The target is the molybdopterin synthase sulfur carrier subunit from Archaea.

Target sequence: MNSLQRNCVDKLPLQSIIMAEQDNSITVSVVAFGPLSEEIQRKQEIQLANPSTIKDLIDSMNLQKWLENGLTVAINGDRCDIEKVLSNNDEIALLPPVSGG

Starting binder sequence: QSLEEALESFFDFLVNRADYYSDEAADAFDNLFENYDFSFDEANELIDYFLLLYKIKRGDKKAIKKLRKKIKKSKSPELKNAAKNVLERFLASQ

The predicted pose of the binder on its target:
């Protein structure tokens, strides 16, 4: 009984670790449109700490220059600012800068 | 192929696919910008329609109202006609 109880507690950390990883991280899908797809994979899933913002996503992908040049970021169809907090399973579209000419 | 026909085919393709952000959709998006010259306002309008149709396909009824409002205000006949035709067909099929 006691050794089985101790083994159950020792084995449970794996499941607790898996659940804690899900609670401590989010996964978002990212699709790149236009010239950006020459620099990054067009479609990918990105795991981030929970919570993370669009800024955190951009930093993790090294896309700060694209953001400065007017990259549009849309979360689930909504254009968003860099402070927007991401949710698990968000669908992110990275759309090319729209130059004024 | 006319710009209006290309836009209508693109939007129709988007709303009828199971994976809205597919490789094929991204290719079609990129091909439009490679083959047609969009002004700043037209490119933003195209992107707005693209994002609103995404939300409409997912059941966002508020996005329907927003898209109709943008179509009504549009100064691009090709964009507005393409988006209107696709929206009407999609809603009729629901």
């Amino acid at each position: 009984m006691n050794s089985l109880q101790r083994n159950c507690v020792d084995k449970l950390p794996l499941q607790s670790i898996i659940m804690a990883e899900q609670d401590n991280s989010i996964t978002v899908s990212v699709v790149a449109f236009g010239p950006l797809s020459e620099e990054i994979q067009r479609k990918q899933e990105i795991q981030l700490a929970n919570p993370s913002t669009i800024k955190d996503l951009i930093d993790s992908m090294n896309l700060q220059k694209w953001l400065e040049n007017g990259l549009t970021v849309a979360i689930n169809g909504d254009r968003c600012d860099i402070e927007k907090v991401l949710s698990n399973n968000d669908e992110i579209a990275l759309l090319p800068p729209v130059s004024g000419g | 192929q006319s710009l209006e026909e290309a836009l209508e085919s693109f939007f129709d393709f988007l709303v009828n696919r199971a994976d809205y952000y597919s490789d094929e959709a991204a290719d079609a998006f990129d091909n439009l910008f490679e083959n047609y010259d969009f002004s700043f306002d037209e490119a933003n309008e195209l992107i707005d329609y693209f994002l609103l149709l995404y939300k409409i396909k997912r059941g966002d009824k508020k996005a329907i109202k927003k898209l109709r409002k943008k179509i009504k205000k549009s100064k691009s006949p090709e964009l507005k006609n393409a988006a209107k035709n696709v929206l009407e067909r999609f809603l009729a099929s629901q």

Every structure and effect on binding described here is a computed prediction, presumably a reasonable guess but not a measurement.

What happens when the binder's Ala43 goes to Leu and Arg58 to Lys? The variant ranks higher than the starting design and becomes the incumbent, carrying both mutations forward. In the binder's third helix, Ala43 touches only target Val98, while the longer leucine also reaches Pro96. Lys58 keeps the arginine's salt bridge to target Glu91. The added nonpolar contact is a plausible source of the gain, though neither mutation is tested alone.

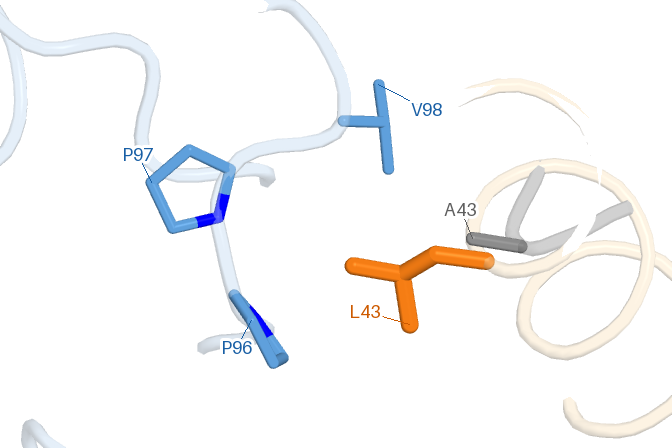
Binder Ala43 to Leu, with the old side chain in gray, the new one in orange, and target Pro96, Pro97 and Val98 in blue. The close-ups each come from a single predicted structure, whose polar contacts are dashed; the text follows the consensus of the predictions, so the two can differ.

How does the incumbent respond to Ala25 to Trp and Lys55 to Arg? The pair is predicted to destabilize the complex greatly and is dropped. Trp25, like the alanine, only grazes target Phe33, and Arg55 still lies against target Gly77 and pairs with Asp78. Binder Asp27 and Phe40 lose some packing, but the contacts do not explain so large a fall.

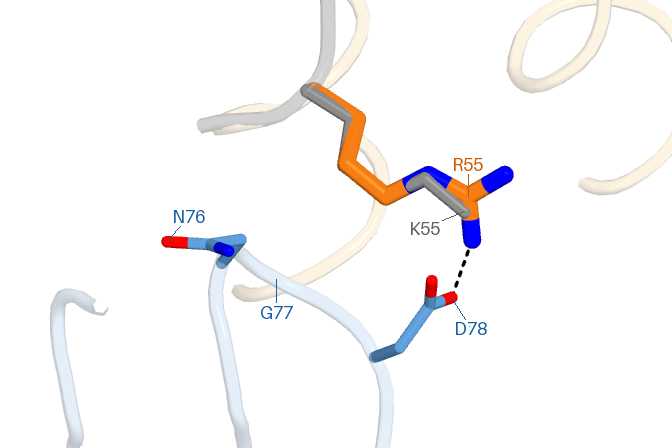
Binder Lys55 to Arg beside target Asn76, Gly77 and Asp78.

What about Phe29 to Ile with Asn44 to Leu? This variant ranks far lower. In the incumbent, Phe29 in the second helix rests against target Phe33, Leu95 and Pro96, while Asn44 in the third hydrogen bonds to target Arg79 and touches Val98. The mutated binder cannot be placed reliably on the target, so its contacts are unknown. Losing either the aromatic ring or the polar amide could be responsible.

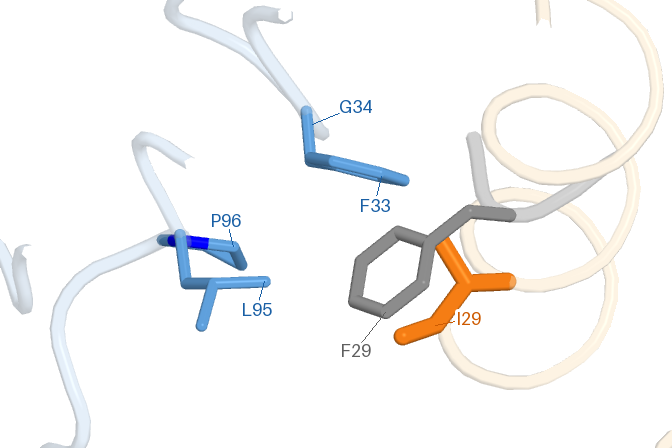
Binder Phe29 to Ile, shown with target Phe33, Gly34, Leu95 and Pro96.

Where do Leu43 to Val and Asn44 to Tyr leave the design? They are computed to be strongly unfavorable. The shorter valine gives up target Pro96 and Val98 and merely brushes Pro97. Tyr44 still hydrogen bonds to target Arg79 and now leans on it, but also loses Val98. Withdrawing both positions from this nonpolar stretch of loop may account for the cost.

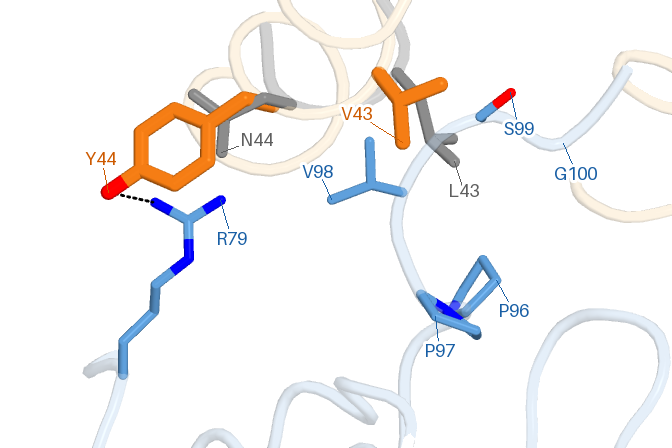
Binder Leu43 to Val and Asn44 to Tyr near target Arg79 and Pro96 through Gly100.

What follows from Asp27 to Glu and Tyr54 to Met? The design ranks far below the incumbent. Glu27 keeps the negative charge but loses the salt bridge to target Arg42. Met54 finds no lasting partner, whereas the tyrosine lies against target Asn76, Gly77 and Glu91 and hydrogen bonds to that glutamate. Binder Lys58 loses its bridge to Glu91 too. These polar contacts seem to depend on reach and shape as well as charge.

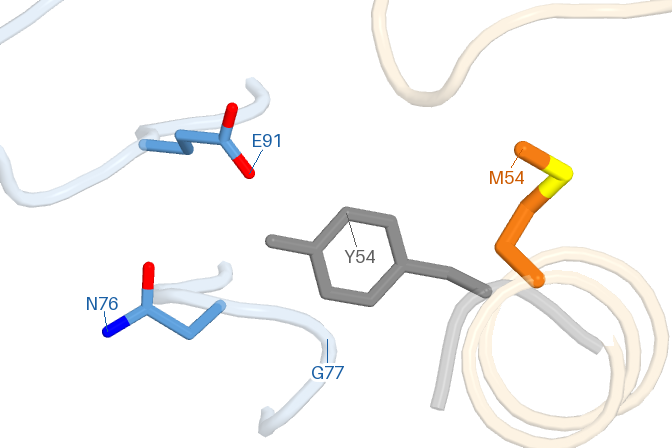
Binder Tyr54 to Met with target Asn76, Gly77 and Glu91.

How do Phe40 to Val and Leu43 to Tyr fare? The ranking is about the same, so the incumbent stays. Val40, in the third helix, keeps target Val98 and Gly100 but lets go of Ser99. Tyr43 still covers target Val98 and trades packing against Pro96 for a hydrogen bond to its backbone. That bond may help offset contacts lost by binder Asp27 and Asp30.

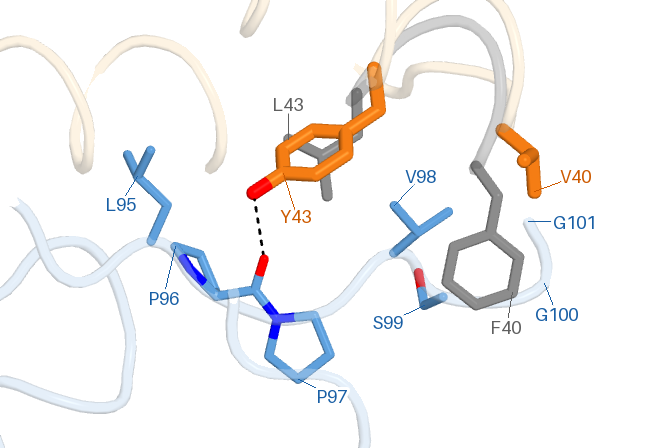
Binder Phe40 to Val and Leu43 to Tyr along target Leu95 through Gly101.

What if the binder's own Phe33 goes to Leu, and Ile47 to Gln? The predicted stability of the complex hardly changes, and neither mutation is kept. Leu33 only skims target Gly34 and Pro96, where the ring sat against Pro35 and Pro96. Gln47 preserves the contact with target Leu95 and adds a hydrogen bond to the Pro96 backbone. A loss and a gain may cancel, or both may be minor.

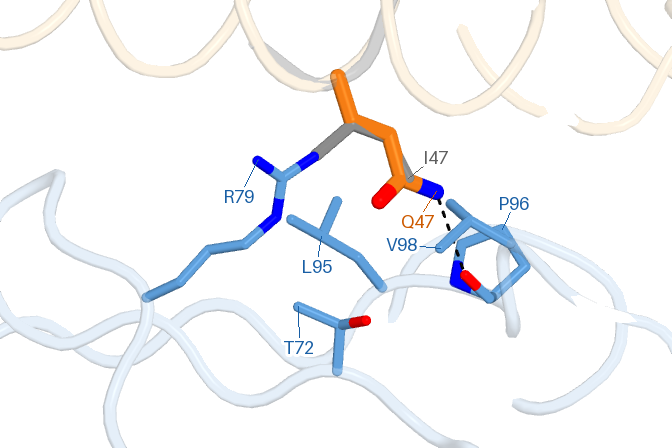
Binder Ile47 to Gln among target Thr72, Arg79, Leu95, Pro96 and Val98.

What is the effect of Asn44 to Gly with Tyr54 to Leu? It is computed to be highly unfavorable. Glycine retains the backbone hydrogen bond with target Arg79 but has no side chain to bond with it or touch Val98, and it tends to loosen helices. Leu54 makes no consistent target contact. Binder Tyr20 and Tyr21 gain hydrogen bonds to the backbone around target Gly77 as Tyr21 leaves target Phe33 and Lys43, suggesting that the binder shifts.

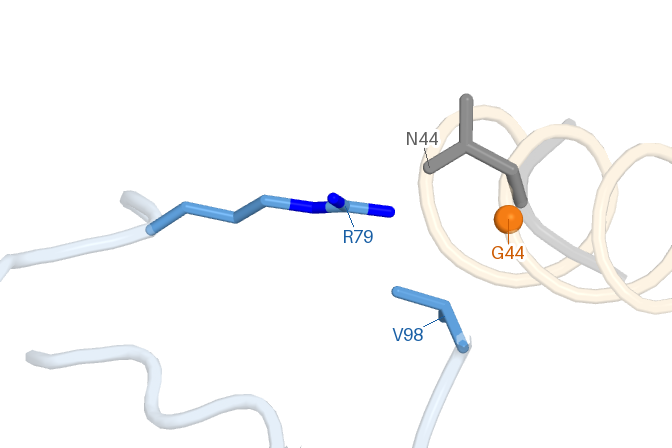
Binder Asn44 to Gly next to target Arg79 and Val98.

How does a variant with Asp27 to Phe and Leu51 to Asp compare? It ranks much lower. Phe27 touches target Arg42 but cannot form a salt bridge. Asp51, in the third helix, gains a bridge to target Arg79 while losing the leucine's contacts with Ala74 and Leu95. The new charge pair apparently cannot repay the loss of the old one together with that nonpolar packing.

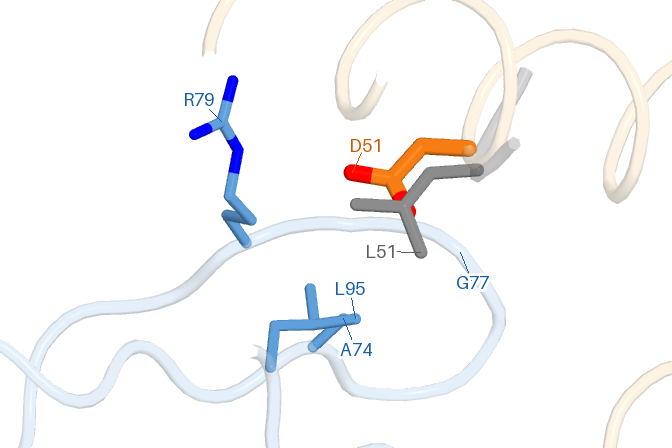
Binder Leu51 to Asp facing target Ala74, Gly77, Arg79 and Leu95.

What comes of Phe40 to Glu and Lys58 to Arg? The combination is computed to be roughly neutral, leaving the incumbent in place. Glu40 still touches target Val98 and Ser99, though not Gly100, so an aromatic ring seems unnecessary there. At binder position 58, either positive side chain supplies the salt bridge to target Glu91.

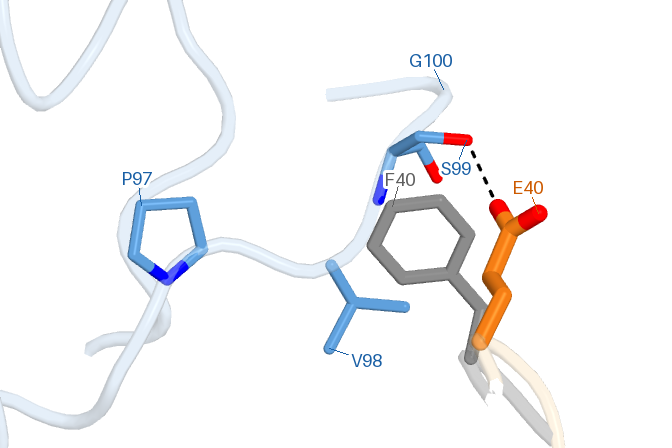
Binder Phe40 to Glu beside target Pro97 through Gly100.

And Phe29 to His together with Phe40 to Arg? These mutations are predicted to destabilize the complex severely. His29 stays on target Phe33 and hydrogen bonds to the Gly34 backbone, but loses Leu95 and Pro96. Arg40 makes only glancing contact with target Val98 and Ser99. Binder Tyr21 and Ala26 also come off target Phe33. A smaller, polar ring may suit this hydrophobic patch poorly, although the arginine could share the blame.

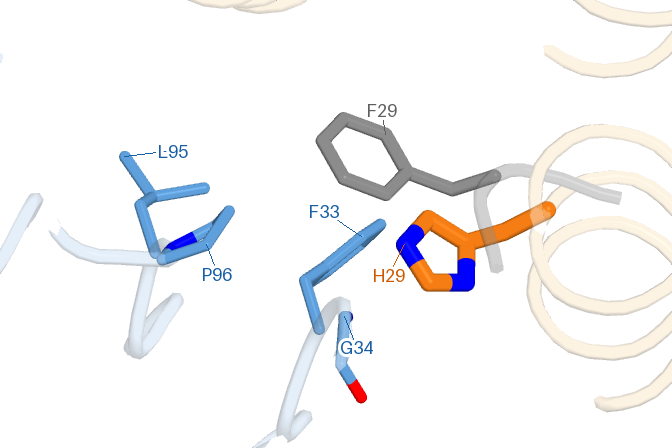
Binder Phe29 to His with target Phe33, Gly34, Leu95 and Pro96.

What do Asp30 to Leu and Leu51 to Val do? They send the design far down the ranking. From the second helix, Asp30 hydrogen bonds to target Ser37 and the Gly34 backbone and forms a salt bridge with Arg42; leucine can only rest against Gly34. Val51 touches target Gly77 and Arg79 but no longer Ala74 or Leu95. The lost polar network and the lost packing probably both matter.

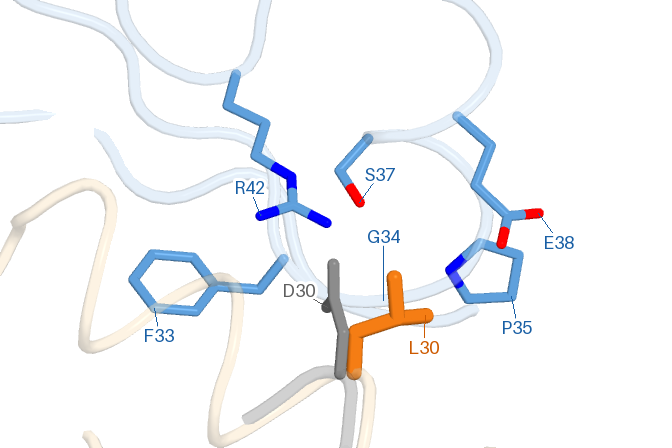
Binder Asp30 to Leu near target Gly34, Ser37, Arg42 and their neighbors.

Where does Phe40 to Asp with Phe50 to Leu place the variant? It ranks higher and becomes the incumbent, so both mutations join Leu43 and Lys58. Asp40 touches target Val98 and Ser99 but not Gly100. Leu50, in the third helix, keeps target Phe33 and loses Leu95, as does binder Phe29. These losses do not explain the gain. Aspartate often suits the start of a helix, which might help here, but neither mutation is isolated.

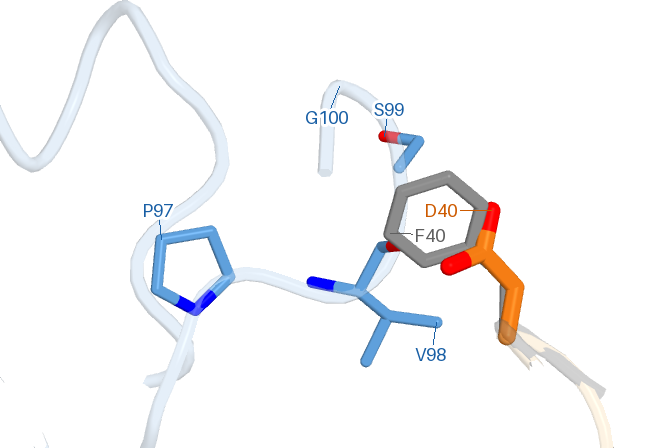
Binder Phe40 to Asp alongside target Pro97 through Gly100.

How does this incumbent take Asp19 to Glu and Asp40 to Glu? The variant ranks about level with it and is not adopted. From a binder loop, the longer Glu19 forms a salt bridge with target Lys43, which Asp19 scarcely reaches in the incumbent. Glu40 keeps target Val98 and Ser99. The added bridge may be worth little because water competes for charged groups at a protein's surface.

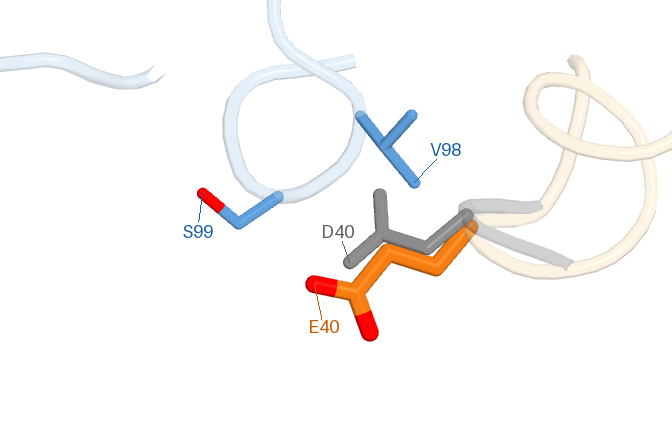
Binder Asp40 to Glu with target Val98 and Ser99.

What results from Tyr21 to Leu and Ala26 to Val? The pair is computed to be unfavorable. Leu21, in the loop before the second helix, retains target Val31, Glu91 and a backbone hydrogen bond with Lys43, but loses target Phe33 and Ala93. Val26 meets target Phe33 and Arg42 just as alanine does, yet binder Asp27 loses packing against Arg42, and binder Phe29 and Asp30 against target Gly34. The bulkier valine may be nudging this helix away.

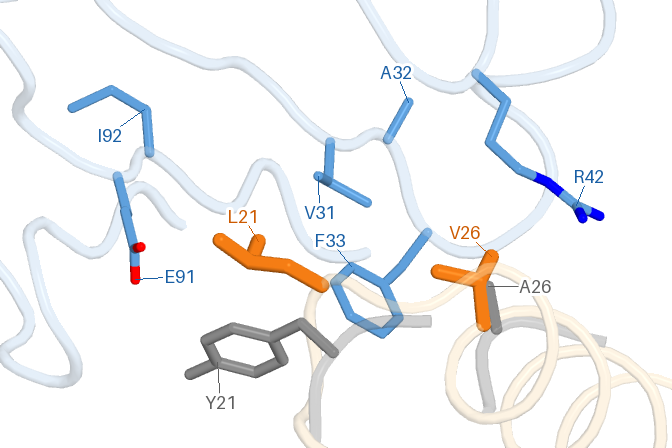
Binder Tyr21 to Leu and Ala26 to Val, with the old binder laid onto the new pose, near target Val31, Phe33, Arg42 and Glu91.

What if Ala26 to Val comes with Leu51 to Phe instead? This variant ranks far lower than the incumbent. Phe51 keeps target Ala74, Gly77 and Leu95 and adds Ala93, while Val26 keeps its partners. Binder Asp27, Phe29 and Asp30 lose the same packing as before, which points to the shared valine. The steeper fall may mean that the ring at position 51 also crowds the interface.

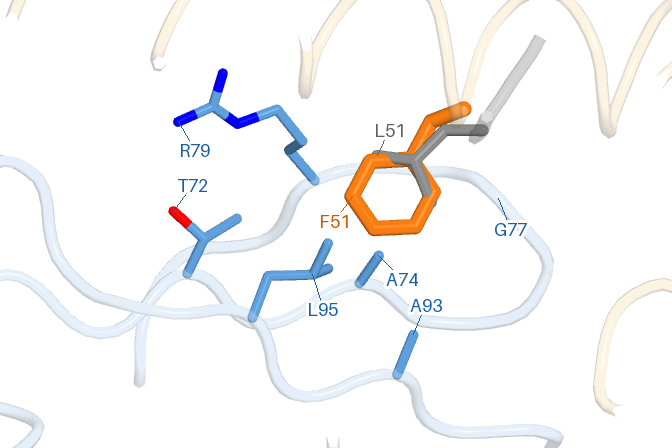
Binder Leu51 to Phe among target Ala74, Gly77, Arg79, Ala93 and Leu95.

How do Phe29 to Trp and Asp40 to Glu turn out? They are predicted to destabilize the complex markedly. Trp29 keeps target Phe33 and Pro96 and reaches Leu95 in place of Gly34, while Glu40 holds only target Val98. Binder Ala26, Asp27 and Asp30 all lose packing. Since Glu40 appears in earlier neutral variants, the larger ring is the likelier cause, perhaps by displacing the second helix.

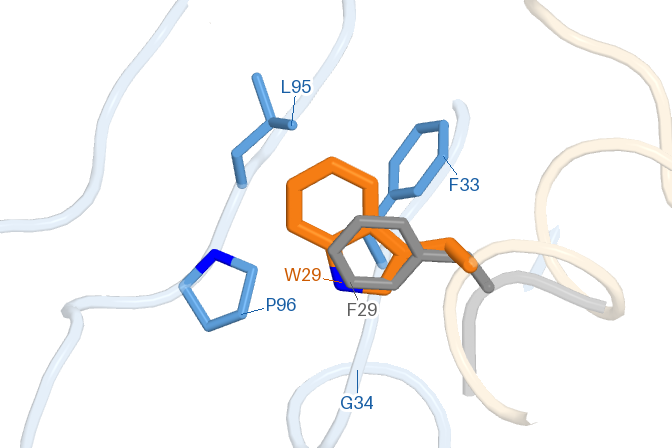
Binder Phe29 to Trp against target Phe33, Gly34, Leu95 and Pro96.

The best design overall carries Phe40 to Asp, Ala43 to Leu, Phe50 to Leu and Arg58 to Lys. It ranks far higher than the start, and its interface is predicted with confidence.

Final binder sequence: QSLEEALESFFDFLVNRADYYSDEAADAFDNLFENYDFSDDELNELIDYLLLLYKIKKGDKKAIKKLRKKIKKSKSPELKNAAKNVLERFLASQ

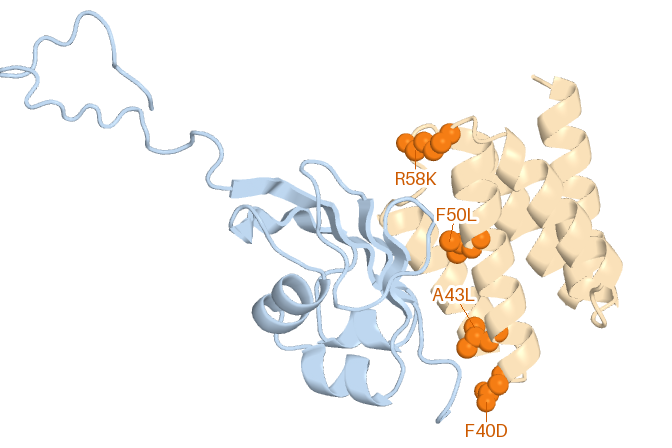
The whole final complex, with the target in pale blue, the binder in pale orange and the side chains that differ from the start as orange spheres.

Against this target, the predictions favor closely fitted nonpolar side chains over target Phe33, Ala74, Leu95, Pro96 and Val98. On the binder, that means phenylalanine at 29, leucine at 51, a small alanine at 26, tyrosine at 21, and a residue at 43 long enough to reach the target's Pro96 and Val98, such as leucine. They also favor specific polar partners: binder Asp27 and Asp30 for target Arg42, binder Asn44 for target Arg79, and binder Tyr54 with a positive residue at 58 for target Glu91. Binder Asp48 and Lys55 add salt bridges to target Arg79 and Asp78, though neither charge is ever removed to test its worth.

There appears to be more freedom at binder positions 19, 33, 40, 47 and 50, with Asp40 and Leu50 together ranking best. Because the mutations come in pairs, advice on any single position is an inference. With that caution, the predictions favor avoiding larger, smaller or more polar replacements at 29 and 51, extra bulk at 26, changes to Asp27, Asp30 or Asn44, and aliphatic substitutes for Tyr54, even when the variant picks up new contacts.